Mutations in a minibinder against an IS200-like transposase

The target was the transposase IS200 like protein from Planctomycetia.

Target sequence: MPRPPRADEAGGLYHALNRANMRAEIFRKPEDYEAFERILAEGLELCEVELYSYQLMPNHYHLVLRPLADGEMSRFMGWVGGTHTMRRG

Starting binder: MKFEEEFPNGSRAVYFIRDDPREFKKLMKEIIKDMEKEESKEEVENFKKAFKPVDKKLNELINQ

The predicted pose of the binder on its target:
């Protein structure tokens, strides 16, 4: 019997949105965008996901991803969000 | 295939078109619908404008 797809299931193509709870700007300078892009690159080396697009806006971001193994989407998003918060200062 | 765009307000968009352009186009339309629910009309229009060159390329790939 087929199982319904999960957001975190391997092979699916998923849209992820991150919006700050306070709607504060999270990217103000070119350096902020470049730092986030480095975090994405690091996450792609640590997790089995494919990145199809990213849109970085001053107060939020969108990612389009394909996890290559079950659970890798959640793992990647946790890494990116946690690392970004830690490095923002 | 990679598309990069940078906007006057500092926003950046990067797209890696590699598999099925029809599936990618469909997902991008879903993103725009999500933005229409929670973003200002101005922000949605700016994103749509930025997406036009990518959408044009996707249509070319679909029609080949």
């Amino acid at each position: 019997m087929p199982r319904p797809p999960r957001a975190d299931e391997a092979g699916g193509l998923y849209h992820a949105l991150n919006r700050a709870n306070m709607r504060a700007e999270i990217f103000r300078k070119p350096e902020d965008y470049e730092a986030f892009e480095r975090i994405l690159a690091e996450g792609l080396e640590l997790c089995e996901v494919e990145l199809y697009s990213y849109q970085l806006m001053p107060n939020h971001y969108h990612l389009v991803l394909r996890p290559l193994a079950d659970g890798e989407m959640s793992r990647f998003m946790g890494w990116v969000g946690g690392t970004h918060t830690m490095r923002r200062g | 295939m990679k598309f990069e765009e940078e906007f006057p307000n500092g926003s950046r968009a990067v797209y890696f078109i590699r598999d099925d352009p029809r599936e990618f186009k469909k997902l991008m339309k879903e993103i725009i619908k999500d933005m229409e629910k929670e973003e200002s009309k101005e922000e949605v229009e700016n994103f749509k404008k930025a997406f036009k060159p990518v959408d044009k390329k996707l249509n070319e790939l679909i029609n080949q």

All structures and binding effects described here were predicted by computation, and none was measured.

(1) The first variant changed L to P at position 27, I to F at position 31 and M to Q at position 35, all in the binder's first helix, and was predicted to bind worse than the starting design. Binder L27 had rested against target L13, Y14 and V64, whereas proline only grazed L13. F31 covered target L13, Y14 and H15 but left H62, and Q35 lost methionine's contacts with target M57 and H62. Lost packing and proline's tendency to disrupt helices may both have contributed.

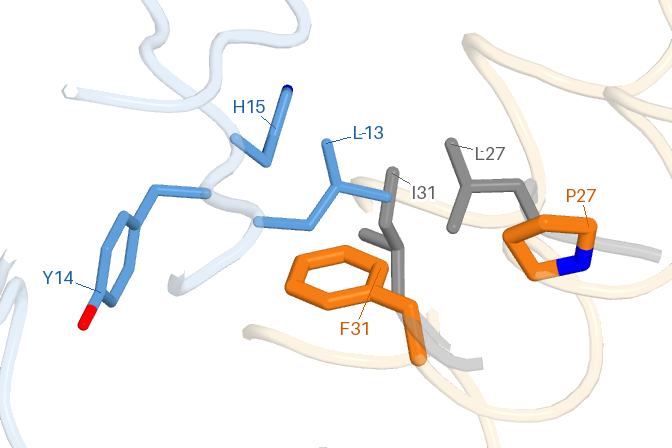
I to F at position 31 and L to P at position 27 beside target L13, Y14 and H15, with old side chains overlaid in gray, new ones in orange and target residues in blue. Throughout, dashed lines are the polar contacts of just the one model drawn; the text follows the consensus of the predictions, so the two can differ.

(2) Mutating R to N at position 12, R to I at position 18 and E to N at position 39 also worsened predicted binding. R12, in the binder's second strand, had lain against target Y33, formed salt bridges with E34 and E37, and paired its backbone with L56. The binder now adopted a different pose, with N12 at target R19 and loop residue 18 moved from target L51 and Y52 to L13, Y14 and H15. Loop residue 39 lost its bonds to target R19 and H60.

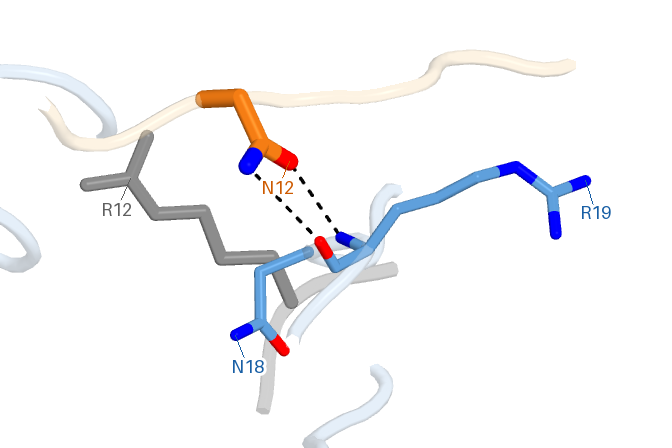
R to N at position 12 near target N18 and R19, with the old binder laid onto the new pose.

(3) With R to E at position 12 alone, the design was predicted to bind far worse. It could not be placed reliably on the target. The mutation put a negative charge where arginine had paired with target E34 and E37, so repulsion was a likely cause.

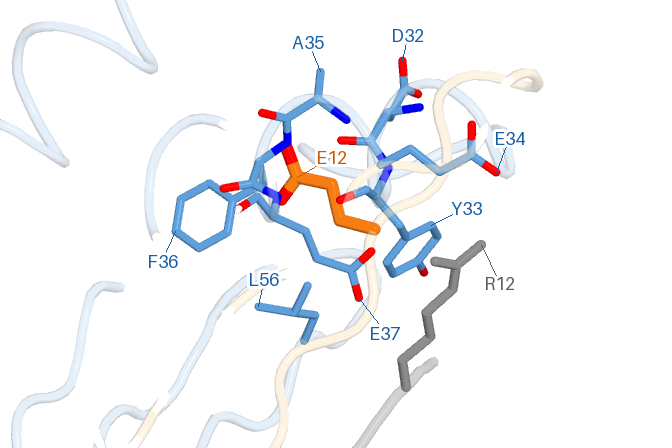
R to E at position 12, overlaid on the earlier pose near target Y33, E34, E37 and L56.

(4) G to L at position 10, in the second strand, made predicted binding far worse. The glycine backbone had hydrogen-bonded to target Y33, and the variant yielded no dependable complex. Leucine may have been too bulky here, or unable to adopt glycine's backbone shape.

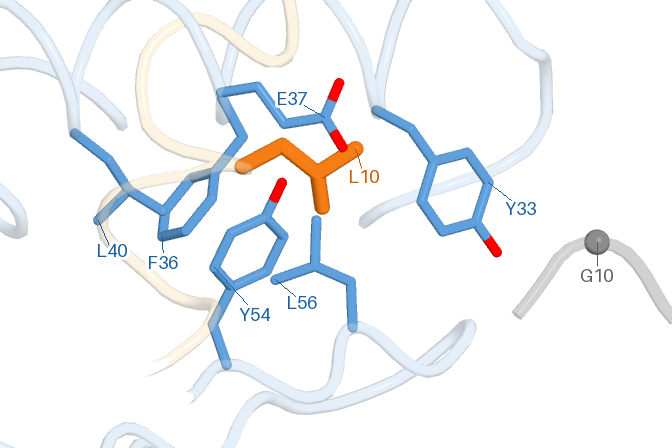
G to L at position 10, overlaid on the earlier pose near target Y33, F36 and E37.

(5) R to P at position 18 left predicted binding about the same, and the starting design remained the current lead. The loop residue lost its hydrogen bond to the backbone of target L51 and its contact with Y52. As the pose shifted, binder E23 parted from target L13 and R66, while binder I31 reached target L13 and binder E43 paired with target R19, possibly offsetting the losses.

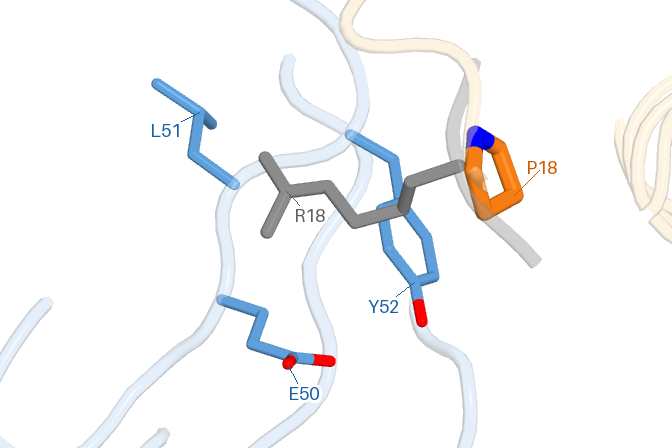
R to P at position 18 beside target E50, L51 and Y52.

(6) A variant combining Y to H at position 15, F to L at position 24 and L to V at position 27 was predicted to bind worse. Strand residue H15 replaced packing against target S53 with a hydrogen bond. In the first helix, L24 kept target Y52 but lost S53, and V27 kept target L13 and V64 but lost Y14. The smaller side chains probably filled this surface less completely.

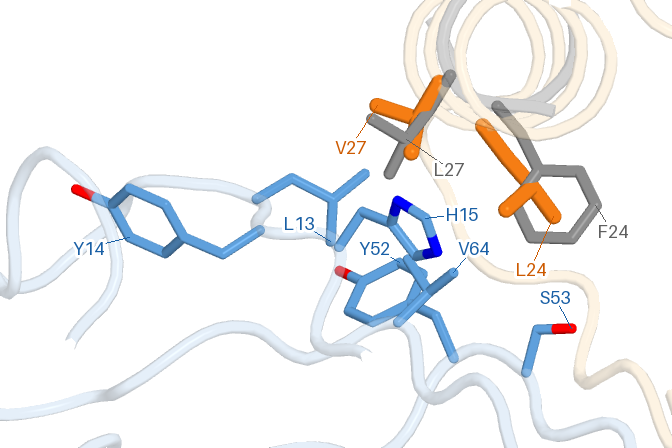
L to V at position 27 and F to L at position 24 among target L13, Y14, Y52, S53 and V64.

(7) E to Q at position 43, in the second helix, gave a variant that was predicted to bind better and became the current lead. Neither residue made a consistent contact with the target, and binder E23 lost its salt bridge to target R66. Removing a negative charge may have helped, but the contacts did not explain the gain.

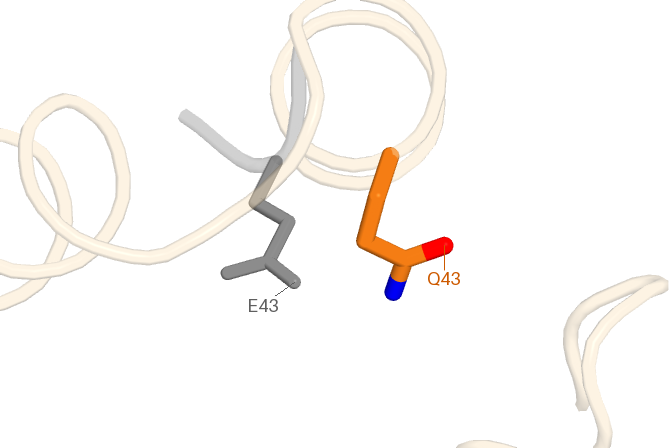
E to Q at position 43, with no target residue near enough to be drawn.

(8) Together, S to L at position 11, R to Y at position 12 and D to E at position 34 made predicted binding far worse than the current lead's. No reliable pose emerged. Strand residue S11 had touched target M57, while helix residue D34 had only skimmed the target. Tyrosine could not replace the salt bridges from binder R12 to target E34 and E37, a plausible but unisolated cause.

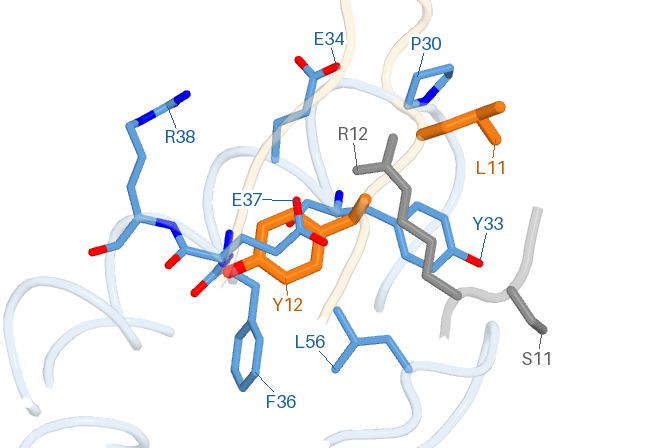
R to Y at position 12 and S to L at position 11, overlaid on the earlier pose near target Y33, E34 and E37.

(9) The variant with R to E at position 18, E to D at position 23 and E to S at position 39 was likewise predicted to bind far worse. Its placement was uncertain. In the current lead, R18 had engaged target L51 and Y52, helix residue E23 target L13, and E39 target H60. Shorter side chains may have fallen out of reach, and target E50 may have repelled binder E18.

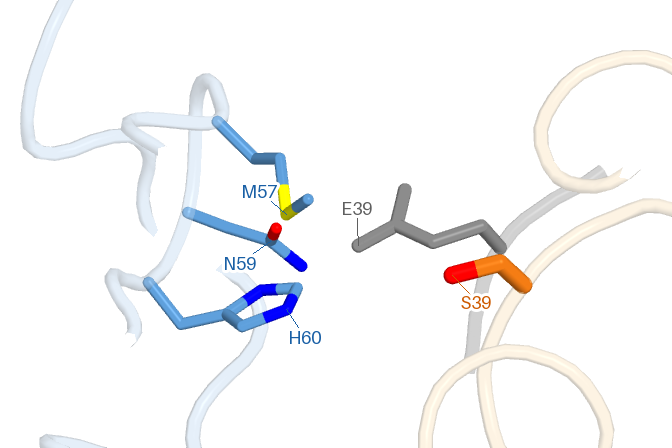
E to S at position 39, overlaid on the earlier pose near target M57, N59 and H60.

(10) Changing A to F at position 13, Y to F at position 15 and E to Y at position 39 gave better predicted binding, and all three mutations joined Q43 in the current lead. On the second strand, F13 lay against target Q55 and M57, where alanine had hardly reached the target, and F15 kept the contact with target S53. Y39 rested on target M57 and H60 and hydrogen-bonded to H60 and H62. The added rings probably buried more surface, although no mutation could be credited alone.

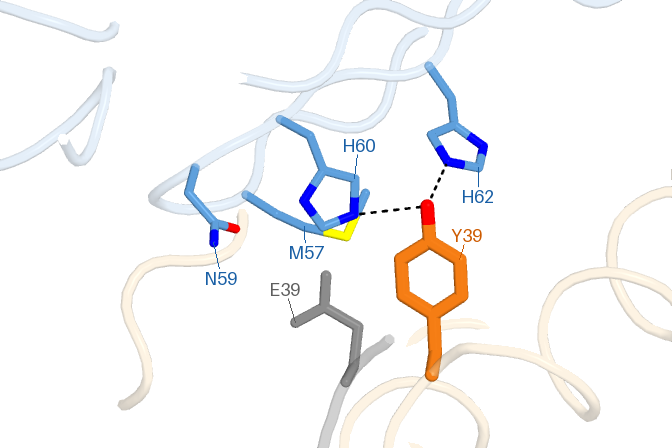
E to Y at position 39 beside target M57, N59, H60 and H62.

(11) F to V at position 16, D to S at position 19 and D to W at position 20 produced a variant predicted to bind far worse. Strand residue V16 kept its backbone pairing with target Y52 but lost the ring's packing against L51, Y52 and Y54. In the following loop, S19 hydrogen-bonded to target Y52, and W20 exchanged a salt bridge with target R66 for contact with G11, G12, L13 and R66. These additions apparently could not repay the losses.

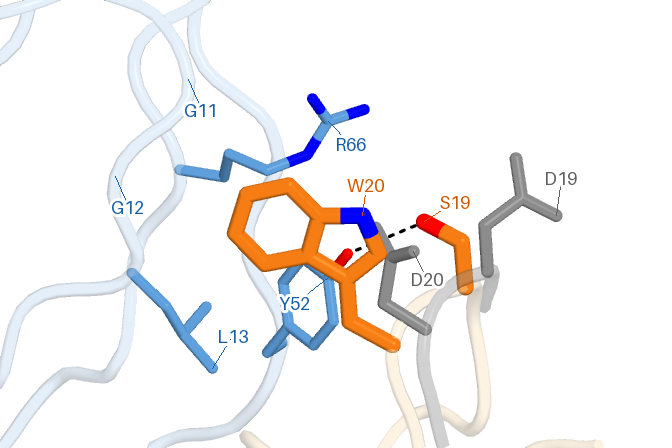
D to W at position 20 and D to S at position 19 near target G11, G12, L13, Y52 and R66.

(12) F to Y at position 24 alone worsened predicted binding. Phenylalanine had nestled among target L13, Y52, S53 and V64. Tyrosine hydrogen-bonded to the backbone of target Y52 but packed only against that residue, suggesting that this largely nonpolar site accommodated the hydroxyl at the expense of fit.

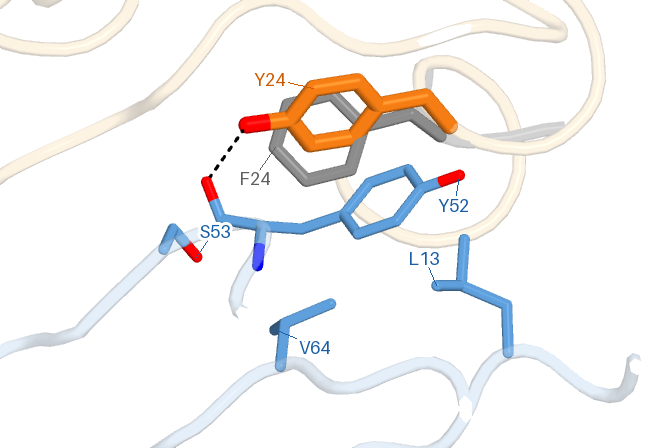
F to Y at position 24 among target L13, Y52, S53 and V64.

(13) A variant carrying E to R at position 4, M to A at position 35 and Y to F at position 39 was predicted to bind better and became the current lead. Position 4, in the first strand, went from no stable contact to a salt bridge with target E37 and a hydrogen bond to target Y54. A35 gave up only a marginal contact with target H62. F39 lost tyrosine's hydrogen bonds and settled against target L17, R19 and H60. The new charge pair, the repositioned ring or both may have supplied the gain.

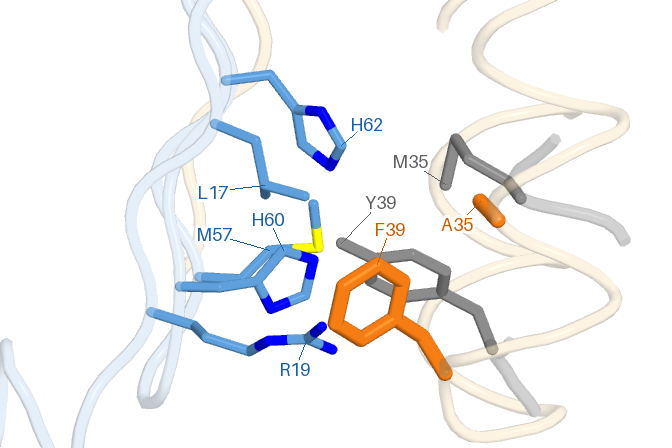
Y to F at position 39 and M to A at position 35 near target L17, R19, M57, H60 and H62.

(14) With V to W at position 14, E to V at position 23 and Q to M at position 43, predicted binding was far worse. Strand residue W14 kept its backbone pairing with target Y54 and spread over L51 to Y54, but binder R4 lost its bond to target Y54 and binder F16 left target L51, perhaps through crowding. V23 lost the salt bridge to target R66. M43 stayed against target M57 but lacked the hydrogen bond that glutamine by then made to target N59.

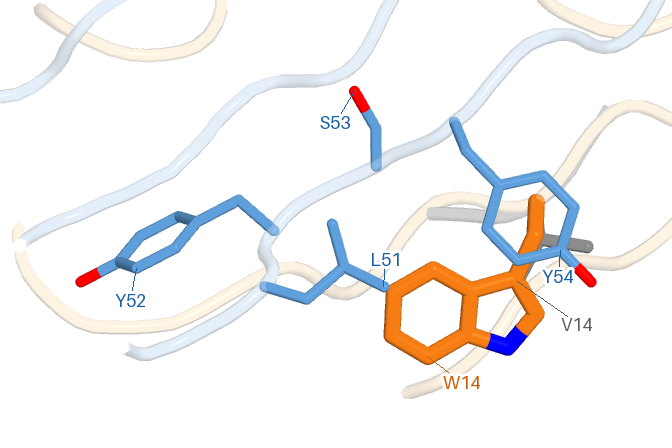
V to W at position 14 beside target L51, Y52, S53 and Y54.

(15) After I to E at position 31, the design was predicted to bind worse. Glutamate kept isoleucine's contacts with target H15 and H62 and added hydrogen bonds to both, while binder F15 left target Q55 and binder F39 left target L17. The cost of partly burying a charge may have exceeded the value of the new bonds.

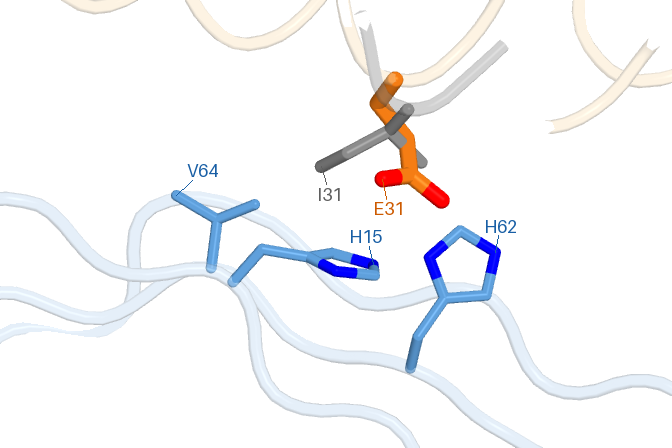
I to E at position 31 beside target H15, H62 and V64.

(16) Combining S to P at position 11, D to F at position 20 and F to D at position 24 led to far worse predicted binding. The complex could not be modelled with confidence. The mutations removed the partner of target R66 at position 20, put a charge where F24 had met target L13 and V64, and introduced proline into the strand beside target M57. Any of these could have been responsible.

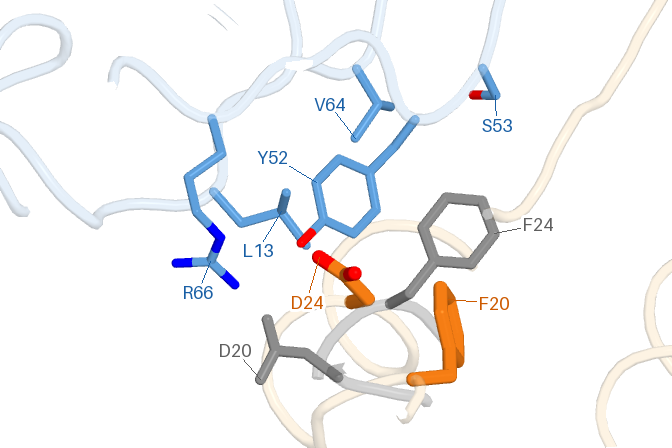
F to D at position 24 and D to F at position 20, overlaid on the earlier pose near target L13, Y52, V64 and R66.

(17) The variant with only L to Y at position 27 was predicted to bind far worse. Leucine had fitted against target L13, H15 and V64. Tyrosine kept L13 but otherwise lay against target Y52 and R66, hydrogen-bonding to R66, whose salt bridge passed from binder D20 to D19. The ring was probably too large for leucine's site.

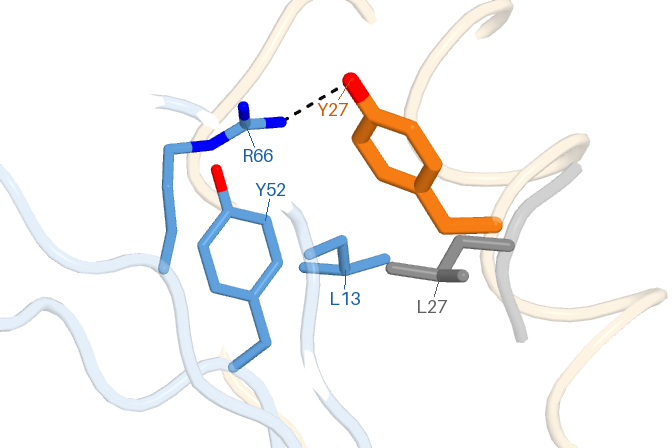
L to Y at position 27 near target L13, Y52 and R66, with the old binder laid onto the new pose.

(18) R to Y at position 18, I to V at position 31 and F to P at position 39 together worsened predicted binding. Y18 retained target L51 and Y52 but lost E50, V31 retained target H15 but lost H62, and P39 gave up the ring's contacts with target L17, R19 and H60. Reduced coverage of the target's sheet was a reasonable explanation.

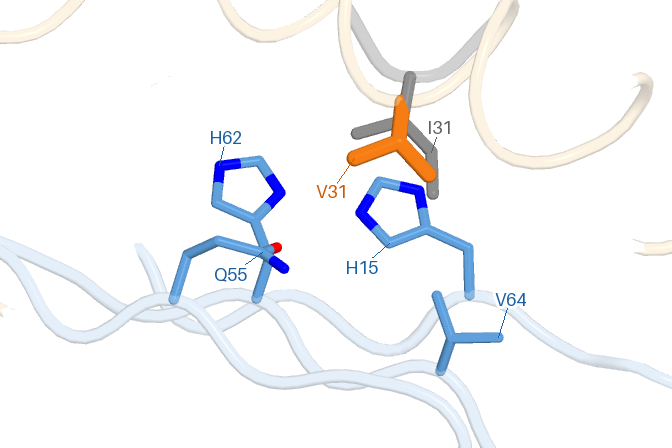
I to V at position 31 near target H15, Q55, H62 and V64.

(19) Mutating V to L at position 14, E to L at position 23 and F to Q at position 39 gave a variant predicted to bind far worse. L14 preserved valine's contacts with target Y54, and L23 still touched target L13 but could not form the salt bridge to R66. Q39 left target L17 and R19 for M57 and hydrogen-bonded to H60. Losing the charge pair and the ring may have mattered, though these changes did not clearly explain so large a drop.

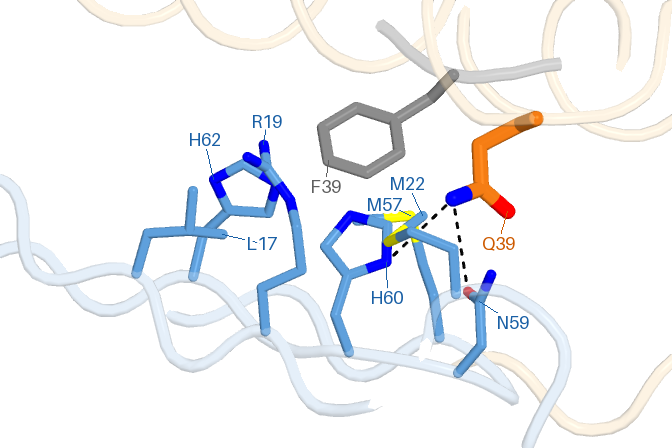
F to Q at position 39 near target L17, R19, M57 and H60.

The best design overall was variant 13, which accumulated the mutations of variants 7, 10 and 13 and so differed from the start by R4, F13, F15, A35, F39 and Q43. It was predicted to bind far better than the starting design, and its interface was modelled with confidence.

Final binder: MKFREEFPNGSRFVFFIRDDPREFKKLMKEIIKDAEKEFSKEQVENFKKAFKPVDKKLNELINQ

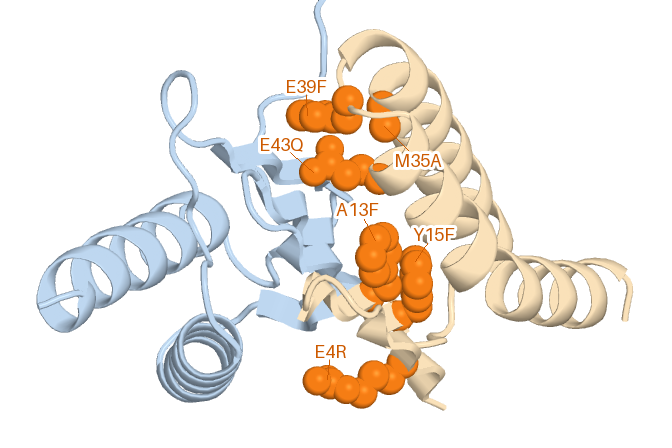
The whole final complex, with the target in pale blue, the binder in pale orange and side chains that differ from the start as orange spheres.

The predictions favored a binder that extended the target's sheet, pairing the backbone at positions 12, 14 and 16 with target L56, Y54 and Y52. Positive charge suited the acidic patch at target E34 and E37, supplied by binder R12 and joined by R4, while acidic residues at positions 20 and 23 suited target R66. Across the face of the sheet, the favored binder side chains were nonpolar and closely sized: phenylalanine at 24, leucine at 27 and isoleucine at 31. Phenylalanines at 13, 15, 16 and 39 and valine at 14 completed the packing, although the evidence for these, as for positions 4, 20 and 23, came only from combined mutations. Glutamine was preferred to glutamate at 43, and position 18 tolerated proline.

The predictions argued against reversing the charge at 12, replacing glycine with a bulky residue at 10, placing tyrosine at 24 or 27, or putting an acid at 31. Variants that shrank the nonpolar side chains at 16, 24, 27 or 31 also fared worse. On the binder's first helix, well-fitted nonpolar packing was expected to serve better than added hydrogen bonds.